A binding site built from the face of a helix and its neighbouring strand and loops poses a mixed chemical problem: charged, polar and greasy side chains lie close together, and a binder must suit them all at once. The target here was UPF0235 protein A11Q_525 from Pseudobdellovibrionaceae, or possibly one domain of it, and the binder was a nanobody of 120 residues. All structures and binding effects came from computation, not experiment.

Target sequence: MKLKVLIQPNAKKSEAIGLHDGAVKIKIKAPPVDGAANEALIAFISKTLSIPKKNVTILHGHTGRNKLLEIDYDANVDDVIRLLCQDR

Starting nanobody: QVQLQESGGGLVQAGGSLRLSCAASGSNFSLDSMGWYRQAPGKQRELLASINSKGKTIYADSVKDRFTISRDNAKNTVYLQINSLKPEDTAVYYCNSLRLLPRGGYLSYWGQGTQVTVSS

Predicted complex (target, then binder):
């Protein structure tokens, strides 16, 4: 499934905080450097959904805050949004 | 294990309001993400609003100024206040419960839905 995200780096913890224009807004505990933020984003989704990191691929936006992800996960986009926003 | 029953739908004139209720039976309602969806004829079911176990809410952009989700854990009930209704809000409204499992996967339960019909 494909998921649009809008990241906010330099956060104290990684968490999904809502929707904006069809994208999931995600705070990322990482410096605002593309490699670090991208790794932290993949790790956050992998941990939250309990899936391997290899199932999370950045298709577009490697150098930007707006990203398109491919997630190998058997759920619809709306359920994934809610799962990402659930406090564990 | 979880059973969900929606109520509060009906026929309403454009500009009107309804309060939908979803009563849950089963264990650990307070641990679940609760959500409201709708499905109009010929359309896909869409997420309108969700409230997590700690009370954090999310809304679809199309409804965020008109709809309000809330929960009452003492009554095992989630609500959707739907204001300023338009004919395009006509749909079956569904309640859903989600819980992430500690080792992976999740539990998902659906209600049977309640019809909301908005006349012009």

Residues were numbered sequentially along each chain, not by an antibody convention. In each round a script made swaps in the reference, the best binder so far, and only a variant predicted to be better replaced it.

Round 1 changed glycine 104 to threonine in CDR3, the binder's third variable loop, where the glycine grazed the target's Ser50. Adding this swap was predicted to make binding weaker. Threonine found no steady partner, while the binder's Asn96 lost its backbone hydrogen bond to target Arg82 and its Tyr106 left target Tyr73. A branched side chain may have constrained the loop.

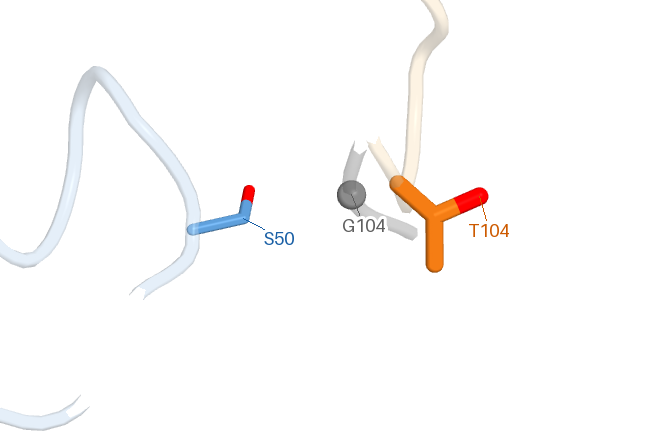
Glycine 104 to threonine beside target Ser50, with the old side chain gray, the new one orange and target residues blue. Only one of the repeated predictions is pictured each time, with dashes for its possible hydrogen bonds; the discussion ignores those that don't recur across predictions.

Round 2 combined serine 50 to aspartate, in CDR2, with glycine 104 to serine. The binder's Ser50 had hydrogen-bonded to and packed against target Arg82, and Gly104 had only brushed the target. After these swaps, the predicted affinity was higher, and the variant became the reference. Asp50 formed a salt bridge with Arg82, while Ser104 stayed marginal. Charge pairing was the likely benefit, though neither swap was tested alone.

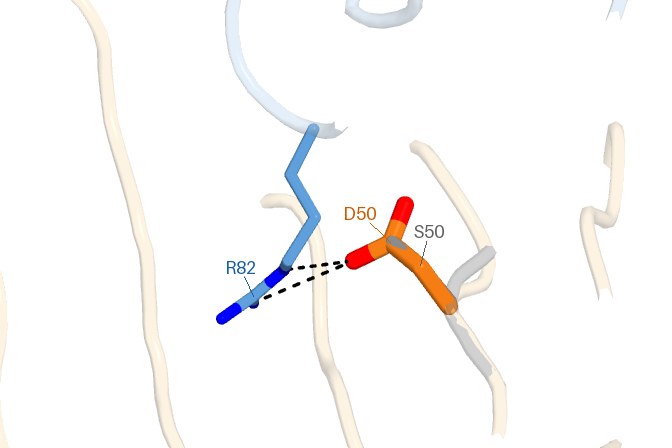
Serine 50 to aspartate, with target Arg82.

Round 3 changed arginine 99 to glutamate, at a CDR3 position that scarcely reached target Gln86. Carrying it, the binder was about unchanged in predicted binding. Glutamate made no lasting contact, and the binder's Leu100 lost a backbone hydrogen bond to Gln86. The reversed charge probably sat too far from the interface to matter.

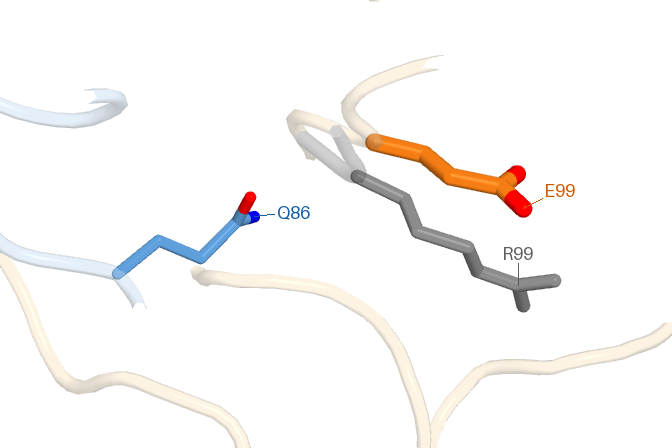
Arginine 99 to glutamate, with target Gln86.

Round 4 changed leucine 98 to glutamate. This CDR3 leucine lay against target Arg82 and Leu83, and its backbone hydrogen-bonded to target Gln86. The swap was expected to make binding far weaker. The variant could not be placed on the target with confidence, so its contacts were unknown. Plausibly, burying a carboxylate against Leu83 cost too much.

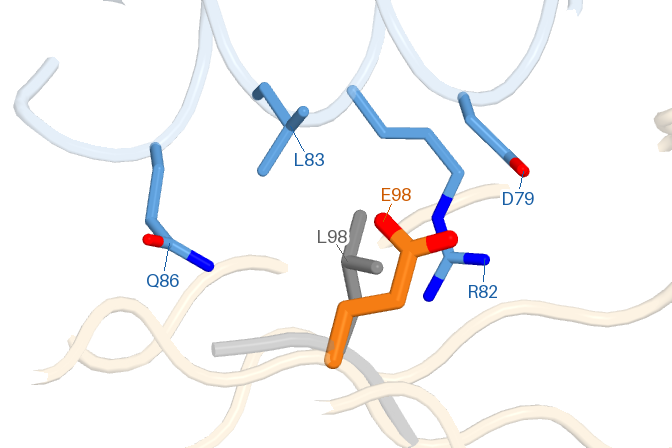
Leucine 98 to glutamate, laid onto the earlier pose, with target Asp79, Arg82, Leu83 and Gln86.

Round 5 made two CDR2 swaps, lysine 54 to arginine and isoleucine 58 to threonine. The lysine skimmed target Asp87 and Arg88, and the isoleucine rested on target Cys85. Afterwards the computed affinity was much lower. Arg54 gained a salt bridge to Asp87, but Thr58 touched target Leu19 instead of Cys85. Lost nonpolar cover may have outweighed the new ion pair, although the two effects were not separated.

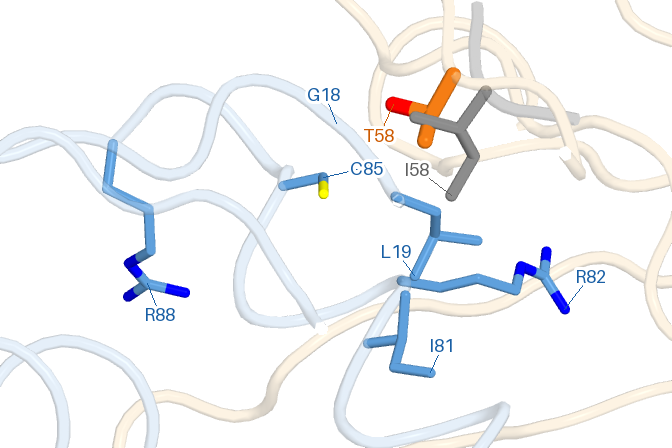
Isoleucine 58 to threonine, with target Gly18, Leu19, Ile81 and Cys85.

Round 6 paired glycine 35 to isoleucine, in CDR1, with serine 104 to valine. The old residues lightly touched target Arg82 and target Ser50, respectively. With both swaps, the binder was severely impaired in modelled binding. Ile35 packed on Arg82, but the binder's framework Tyr37 lost its hold on that arginine, and Val104 found no steady contact. Crowding at Arg82, a constrained loop, or both could have been responsible.

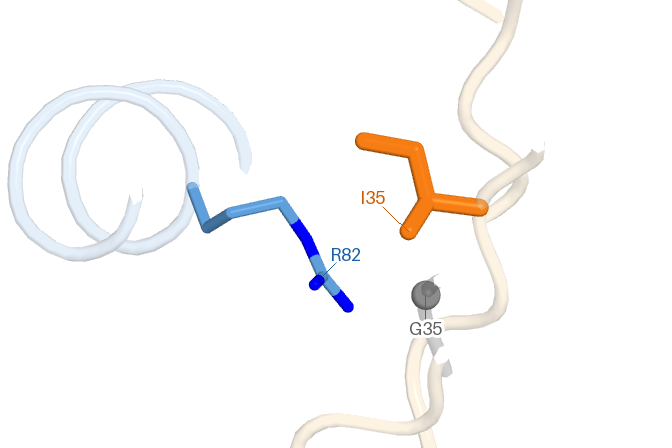
Glycine 35 to isoleucine, with target Arg82.

Round 7 changed leucine 98 to tryptophan and tyrosine 106 to arginine. The leucine lay on target Arg82 and Leu83, and the CDR3 tyrosine covered target Tyr73, Ala75 and Leu83. Together the swaps were predicted to weaken binding greatly. Trp98 still packed on the helix, but Arg106 made only glancing contacts, and the binder's framework Leu47 left target Asp78 and Arg82. Extra bulk at one position and charge on a nonpolar patch at the other were both plausible causes.

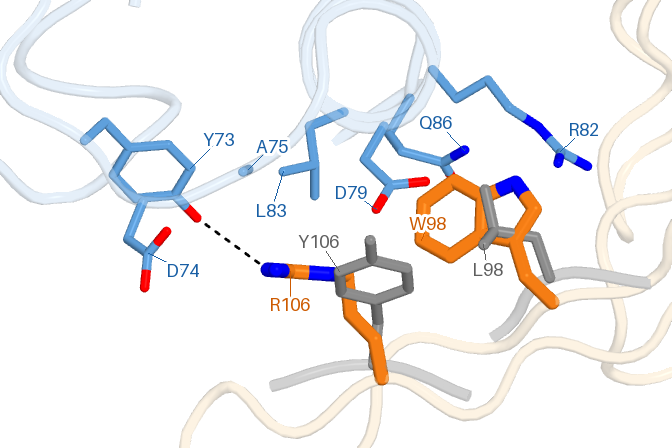
Tyrosine 106 to arginine and leucine 98 to tryptophan, the old binder laid onto the new pose, with target Tyr73, Ala75, Arg82 and Leu83.

Round 8 brought threonine 57 to tryptophan and leucine 100 to valine. Thr57, in CDR2, hydrogen-bonded to target Arg88 through its backbone; Leu100 packed on target Leu83 and made a backbone bond to target Gln86. After the swaps, the predicted affinity was about the same. Trp57 kept its backbone bond, which needs no particular side chain, and Val100 packed on Gln86, perhaps offsetting what the leucine had supplied.

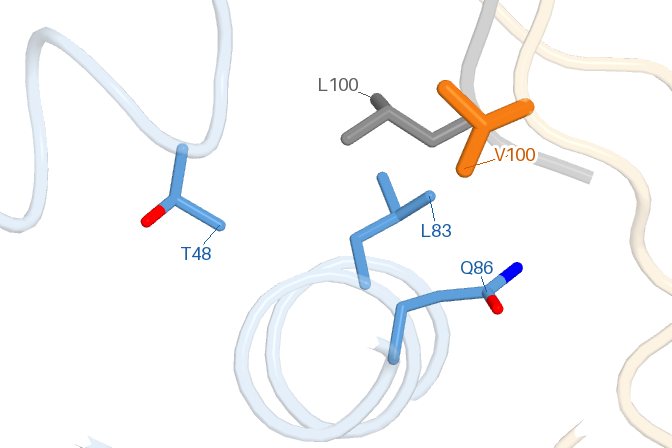
Leucine 100 to valine, with target Leu83 and Gln86.

Round 9 changed isoleucine 58 to glutamate, removing the side chain that rested on target Cys85. Carrying this swap alone, the binder was greatly impaired in predicted binding. Glu58 lay against target Gly18 instead, and the binder's Thr57 lost its bond to target Arg88. Like the threonine tried earlier, glutamate left Cys85, suggesting that this patch preferred a hydrophobic partner.

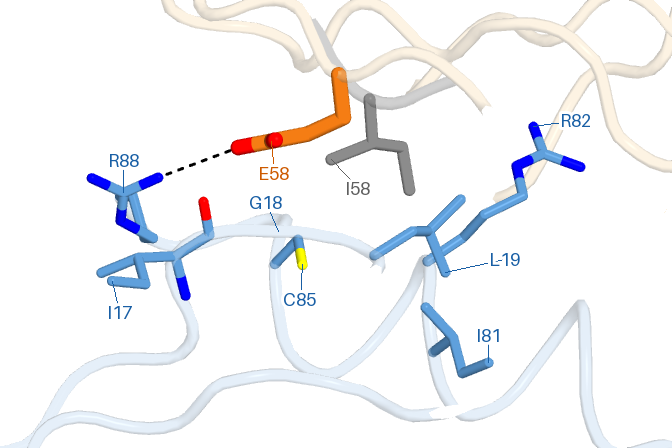
Isoleucine 58 to glutamate, with target Gly18, Leu19, Ile81 and Cys85.

Round 10 changed arginine 99 to lysine, at the fringe of target Gln86. The swap was expected to make little difference to binding. Lysine grazed Gln86 just as arginine had. With either charge tolerated, this side chain appeared to contribute little.

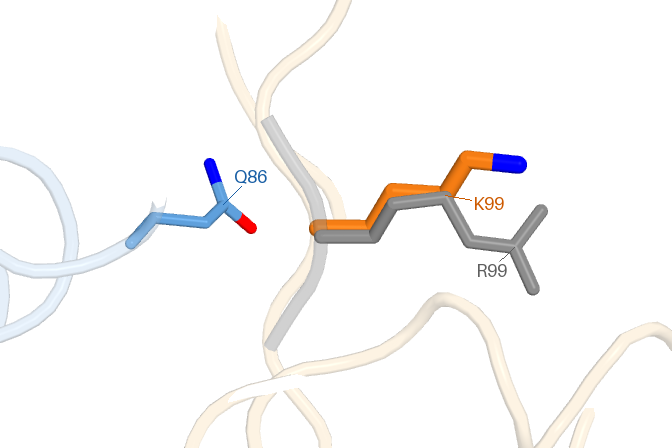
Arginine 99 to lysine, with target Gln86.

Round 11 changed lysine 56 to tyrosine in CDR2, where the lysine lay along target Arg88. After the swap, the computed affinity was higher, and this variant became the reference. Tyr56 packed on the same arginine, and the binder's Thr57 lost its backbone bond there, so the contacts alone did not explain the gain. An aromatic ring, which can stack on a guanidinium group, probably suited Arg88 better than another positive charge.

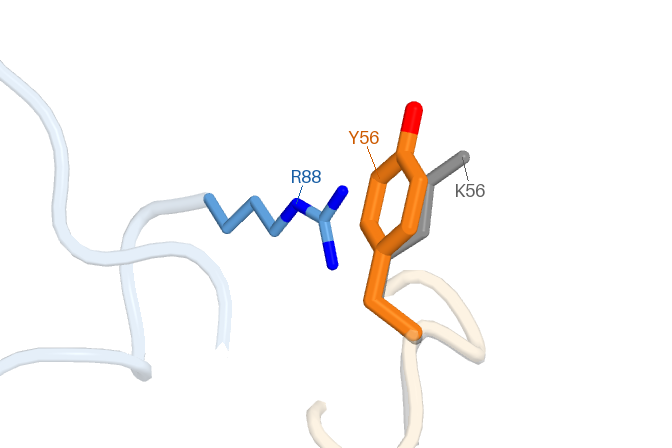
Lysine 56 to tyrosine, with target Arg88.

Round 12 changed asparagine 52 to tyrosine. This CDR2 asparagine hydrogen-bonded to the backbone of target Cys85, Gln86 and Arg88. Carrying the tyrosine, the binder was much impaired in modelled binding. The ring packed on Cys85 and Gln86 and its hydroxyl reached the backbone of target Arg82, but the original bonds were gone. A compact amide apparently fitted the exposed backbone at the helix end as a large ring could not.

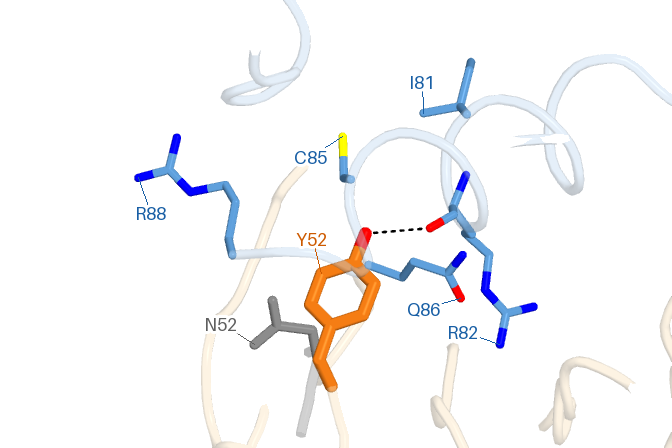
Asparagine 52 to tyrosine, with target Arg82, Cys85, Gln86 and Arg88.

Round 13 combined tyrosine 59 to phenylalanine with tyrosine 106 to isoleucine. Tyr59, in CDR2, brushed target Leu19; Tyr106 covered target Tyr73, Ala75 and Leu83 and bonded to the backbone of target Asp74. The pair was predicted to leave binding about the same. Phe59 stayed marginal, and Ile106 still packed on Tyr73 and Leu83. Nonpolar cover there seemed to matter more than the hydroxyl.

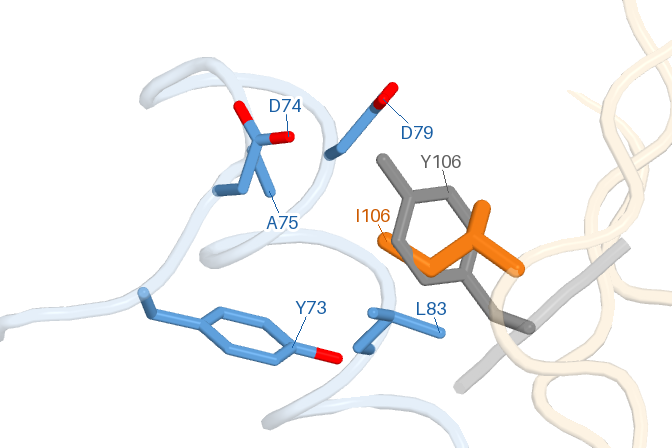
Tyrosine 106 to isoleucine, with target Tyr73, Asp74, Ala75 and Leu83.

Round 14 changed methionine 34 to aspartate and isoleucine 58 to phenylalanine. The CDR1 methionine scarcely touched target Arg82, and the isoleucine packed on target Gly18 and Cys85. After both swaps, the predicted affinity was higher, making this the reference. Asp34 remained peripheral, whereas Phe58 spread across target Gly18, Leu19, Ile81, Arg82 and Cys85. Better filling of the space between strand and helix was the likely reason, though the aspartate's share was not isolated.

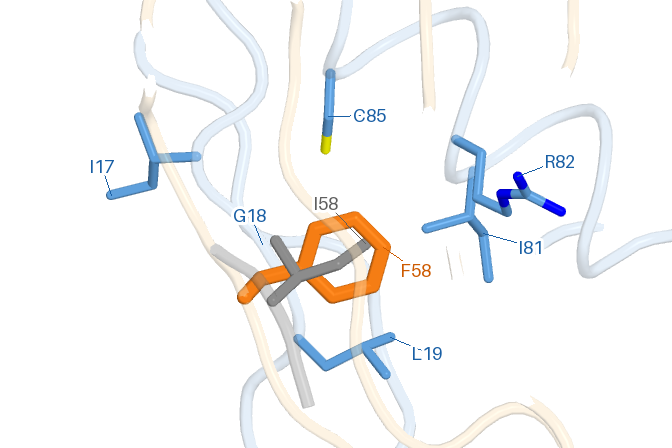
Isoleucine 58 to phenylalanine, with target Gly18, Leu19, Ile81, Arg82 and Cys85.

Round 15 paired phenylalanine 58 to methionine with tyrosine 106 to serine. Phe58 spanned the target's strand and helix, while Tyr106 covered the Tyr73, Ala75 and Leu83 patch and hydrogen-bonded to target Asp79. With these swaps, the binder was heavily impaired in computed binding. Met58 no longer reached target Leu19 or Arg82, and Ser106 kept only the hydrogen bond. Lost packing at either site could have accounted for the drop.

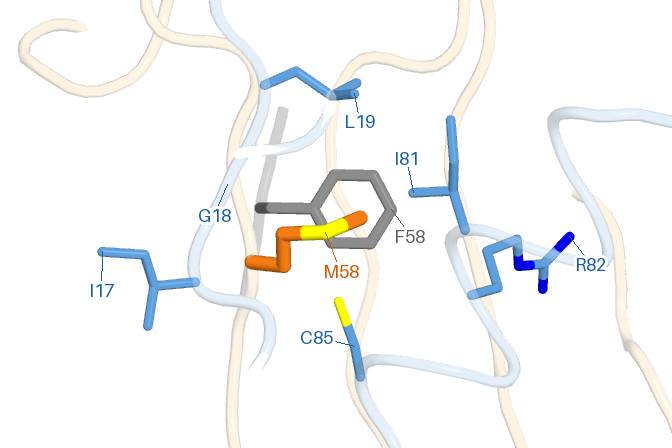
Phenylalanine 58 to methionine, with target Gly18, Leu19, Ile81, Arg82 and Cys85.

Round 16 changed tyrosine 56 to asparagine, replacing the ring that lay on target Arg88. This was expected to make binding far weaker. Asn56 still touched Arg88 and hydrogen-bonded to its backbone, while the binder's Lys54 lost its own bond there. A small amide seemed a poor substitute for a broad aromatic face.

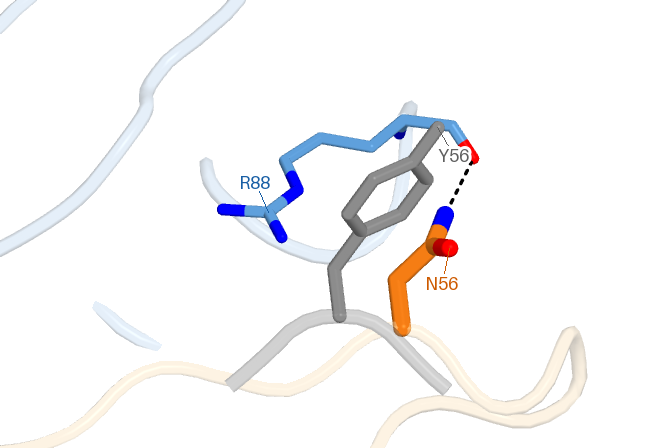
Tyrosine 56 to asparagine, with target Arg88.

Round 17 changed tyrosine 56 to arginine and leucine 100 to isoleucine. The old residues packed on target Arg88 and Leu83, respectively. Afterwards the modelled affinity was much lower. Ile100 kept Leu83, but Arg56 left Arg88 for salt bridges with target Glu15 and Asp87, and the binder's Asn52 lost its bonds to the backbone of target Cys85 and Gln86. The new ion pairs may have drawn CDR2 out of position.

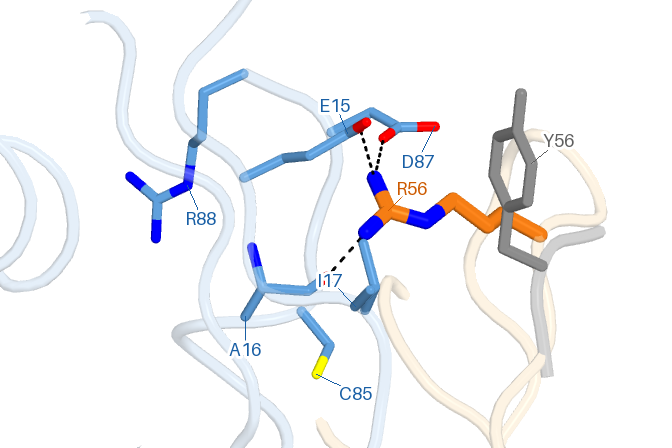
Tyrosine 56 to arginine, with target Glu15, Ala16, Asp87 and Arg88.

Round 18 joined tyrosine 56 to arginine with leucine 98 to tyrosine. Tyr56 rested on target Arg88, and Leu98 on target Asp79, Arg82 and Leu83. Carrying both, the binder was greatly impaired in predicted binding. Arg56 made the same salt bridges, the binder's Asn52 again lost its bond to target Gln86, and Tyr98 no longer reached Asp79. Arg56, common to this round and the previous one, was the prime suspect, leaving the cost of Tyr98 uncertain.

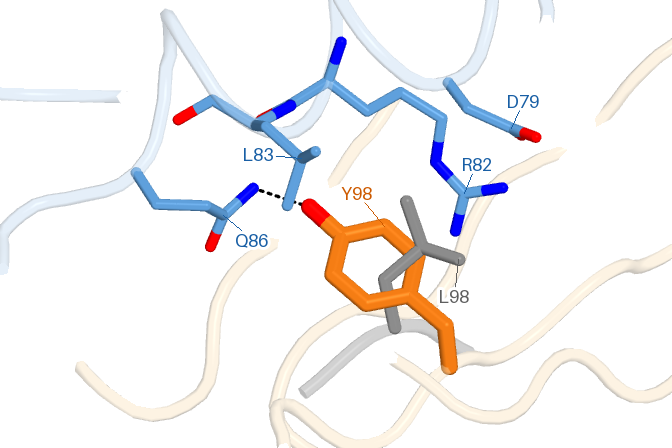
Leucine 98 to tyrosine, with target Asp79, Arg82, Leu83 and Gln86.

Round 19 changed lysine 54 to glutamate and tyrosine 59 to methionine. The lysine packed on target Arg88 and hydrogen-bonded to its backbone; the tyrosine grazed target Leu19. The swaps were predicted to make binding weaker. The binder adopted a different pose, in which neither new residue held a steady contact. Glutamate may have been repelled by the target's acidic C-terminal end, but the shift obscured the cause.

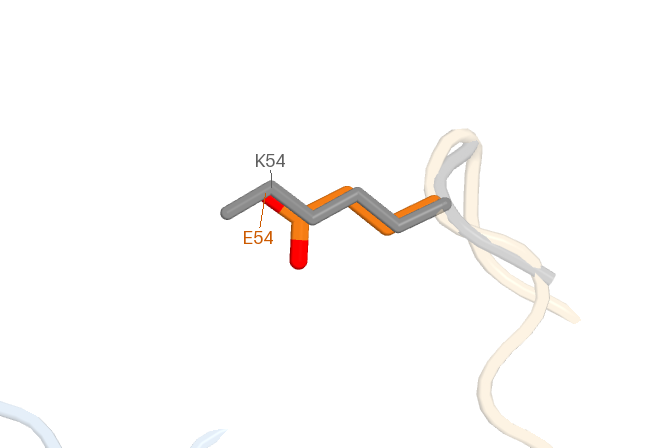
Lysine 54 to glutamate, with the old binder laid onto the new pose and no target residue near enough to draw.

The best design overall was that of round 14, which carried Asp34, Asp50, Tyr56, Phe58 and Ser104. It had a confidently modelled interface and was predicted to bind far better than the starting nanobody.

Final nanobody: QVQLQESGGGLVQAGGSLRLSCAASGSNFSLDSDGWYRQAPGKQRELLADINSKGYTFYADSVKDRFTISRDNAKNTVYLQINSLKPEDTAVYYCNSLRLLPRSGYLSYWGQGTQVTVSS

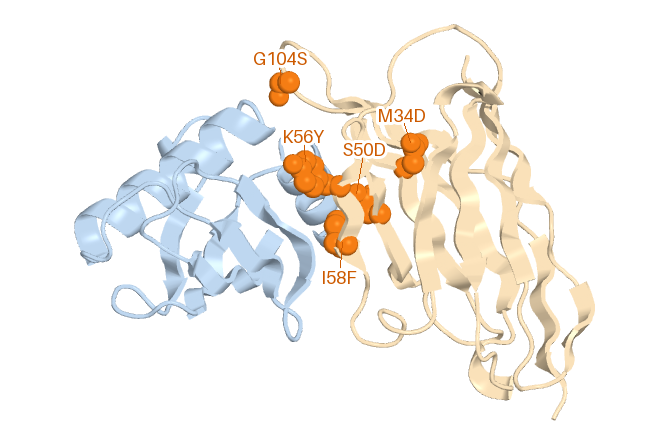
The final complex, with the target pale blue, the binder pale orange and side chains that differ from the start as orange spheres.

The predictions favored a binder that surrounded target Arg82, offering it a carboxylate at position 50 and hydrogen bonds from Ser33, Tyr37 and Asn96. On either side they favored nonpolar cover: phenylalanine at 58 over target Leu19, Ile81 and Cys85, leucine at 98 against target Leu83, and tyrosine or isoleucine at 106 over target Tyr73. At the target's C-terminal end, they preferred a compact asparagine at 52 for the exposed backbone and tyrosine at 56 against Arg88. Binder positions 57, 99 and 100 appeared more forgiving.

The predictions disfavored acidic side chains at binder positions 58 and 98, a large ring at 52 and asparagine at 56. Less certainly, because the evidence came partly or wholly from paired swaps, they argued against arginine at 56, small polar or charged residues at 106, bulk at 35 or 98 and branching at 104. New salt bridges at the rim did not rescue predicted binding in variants that gave up packing or backbone hydrogen bonds.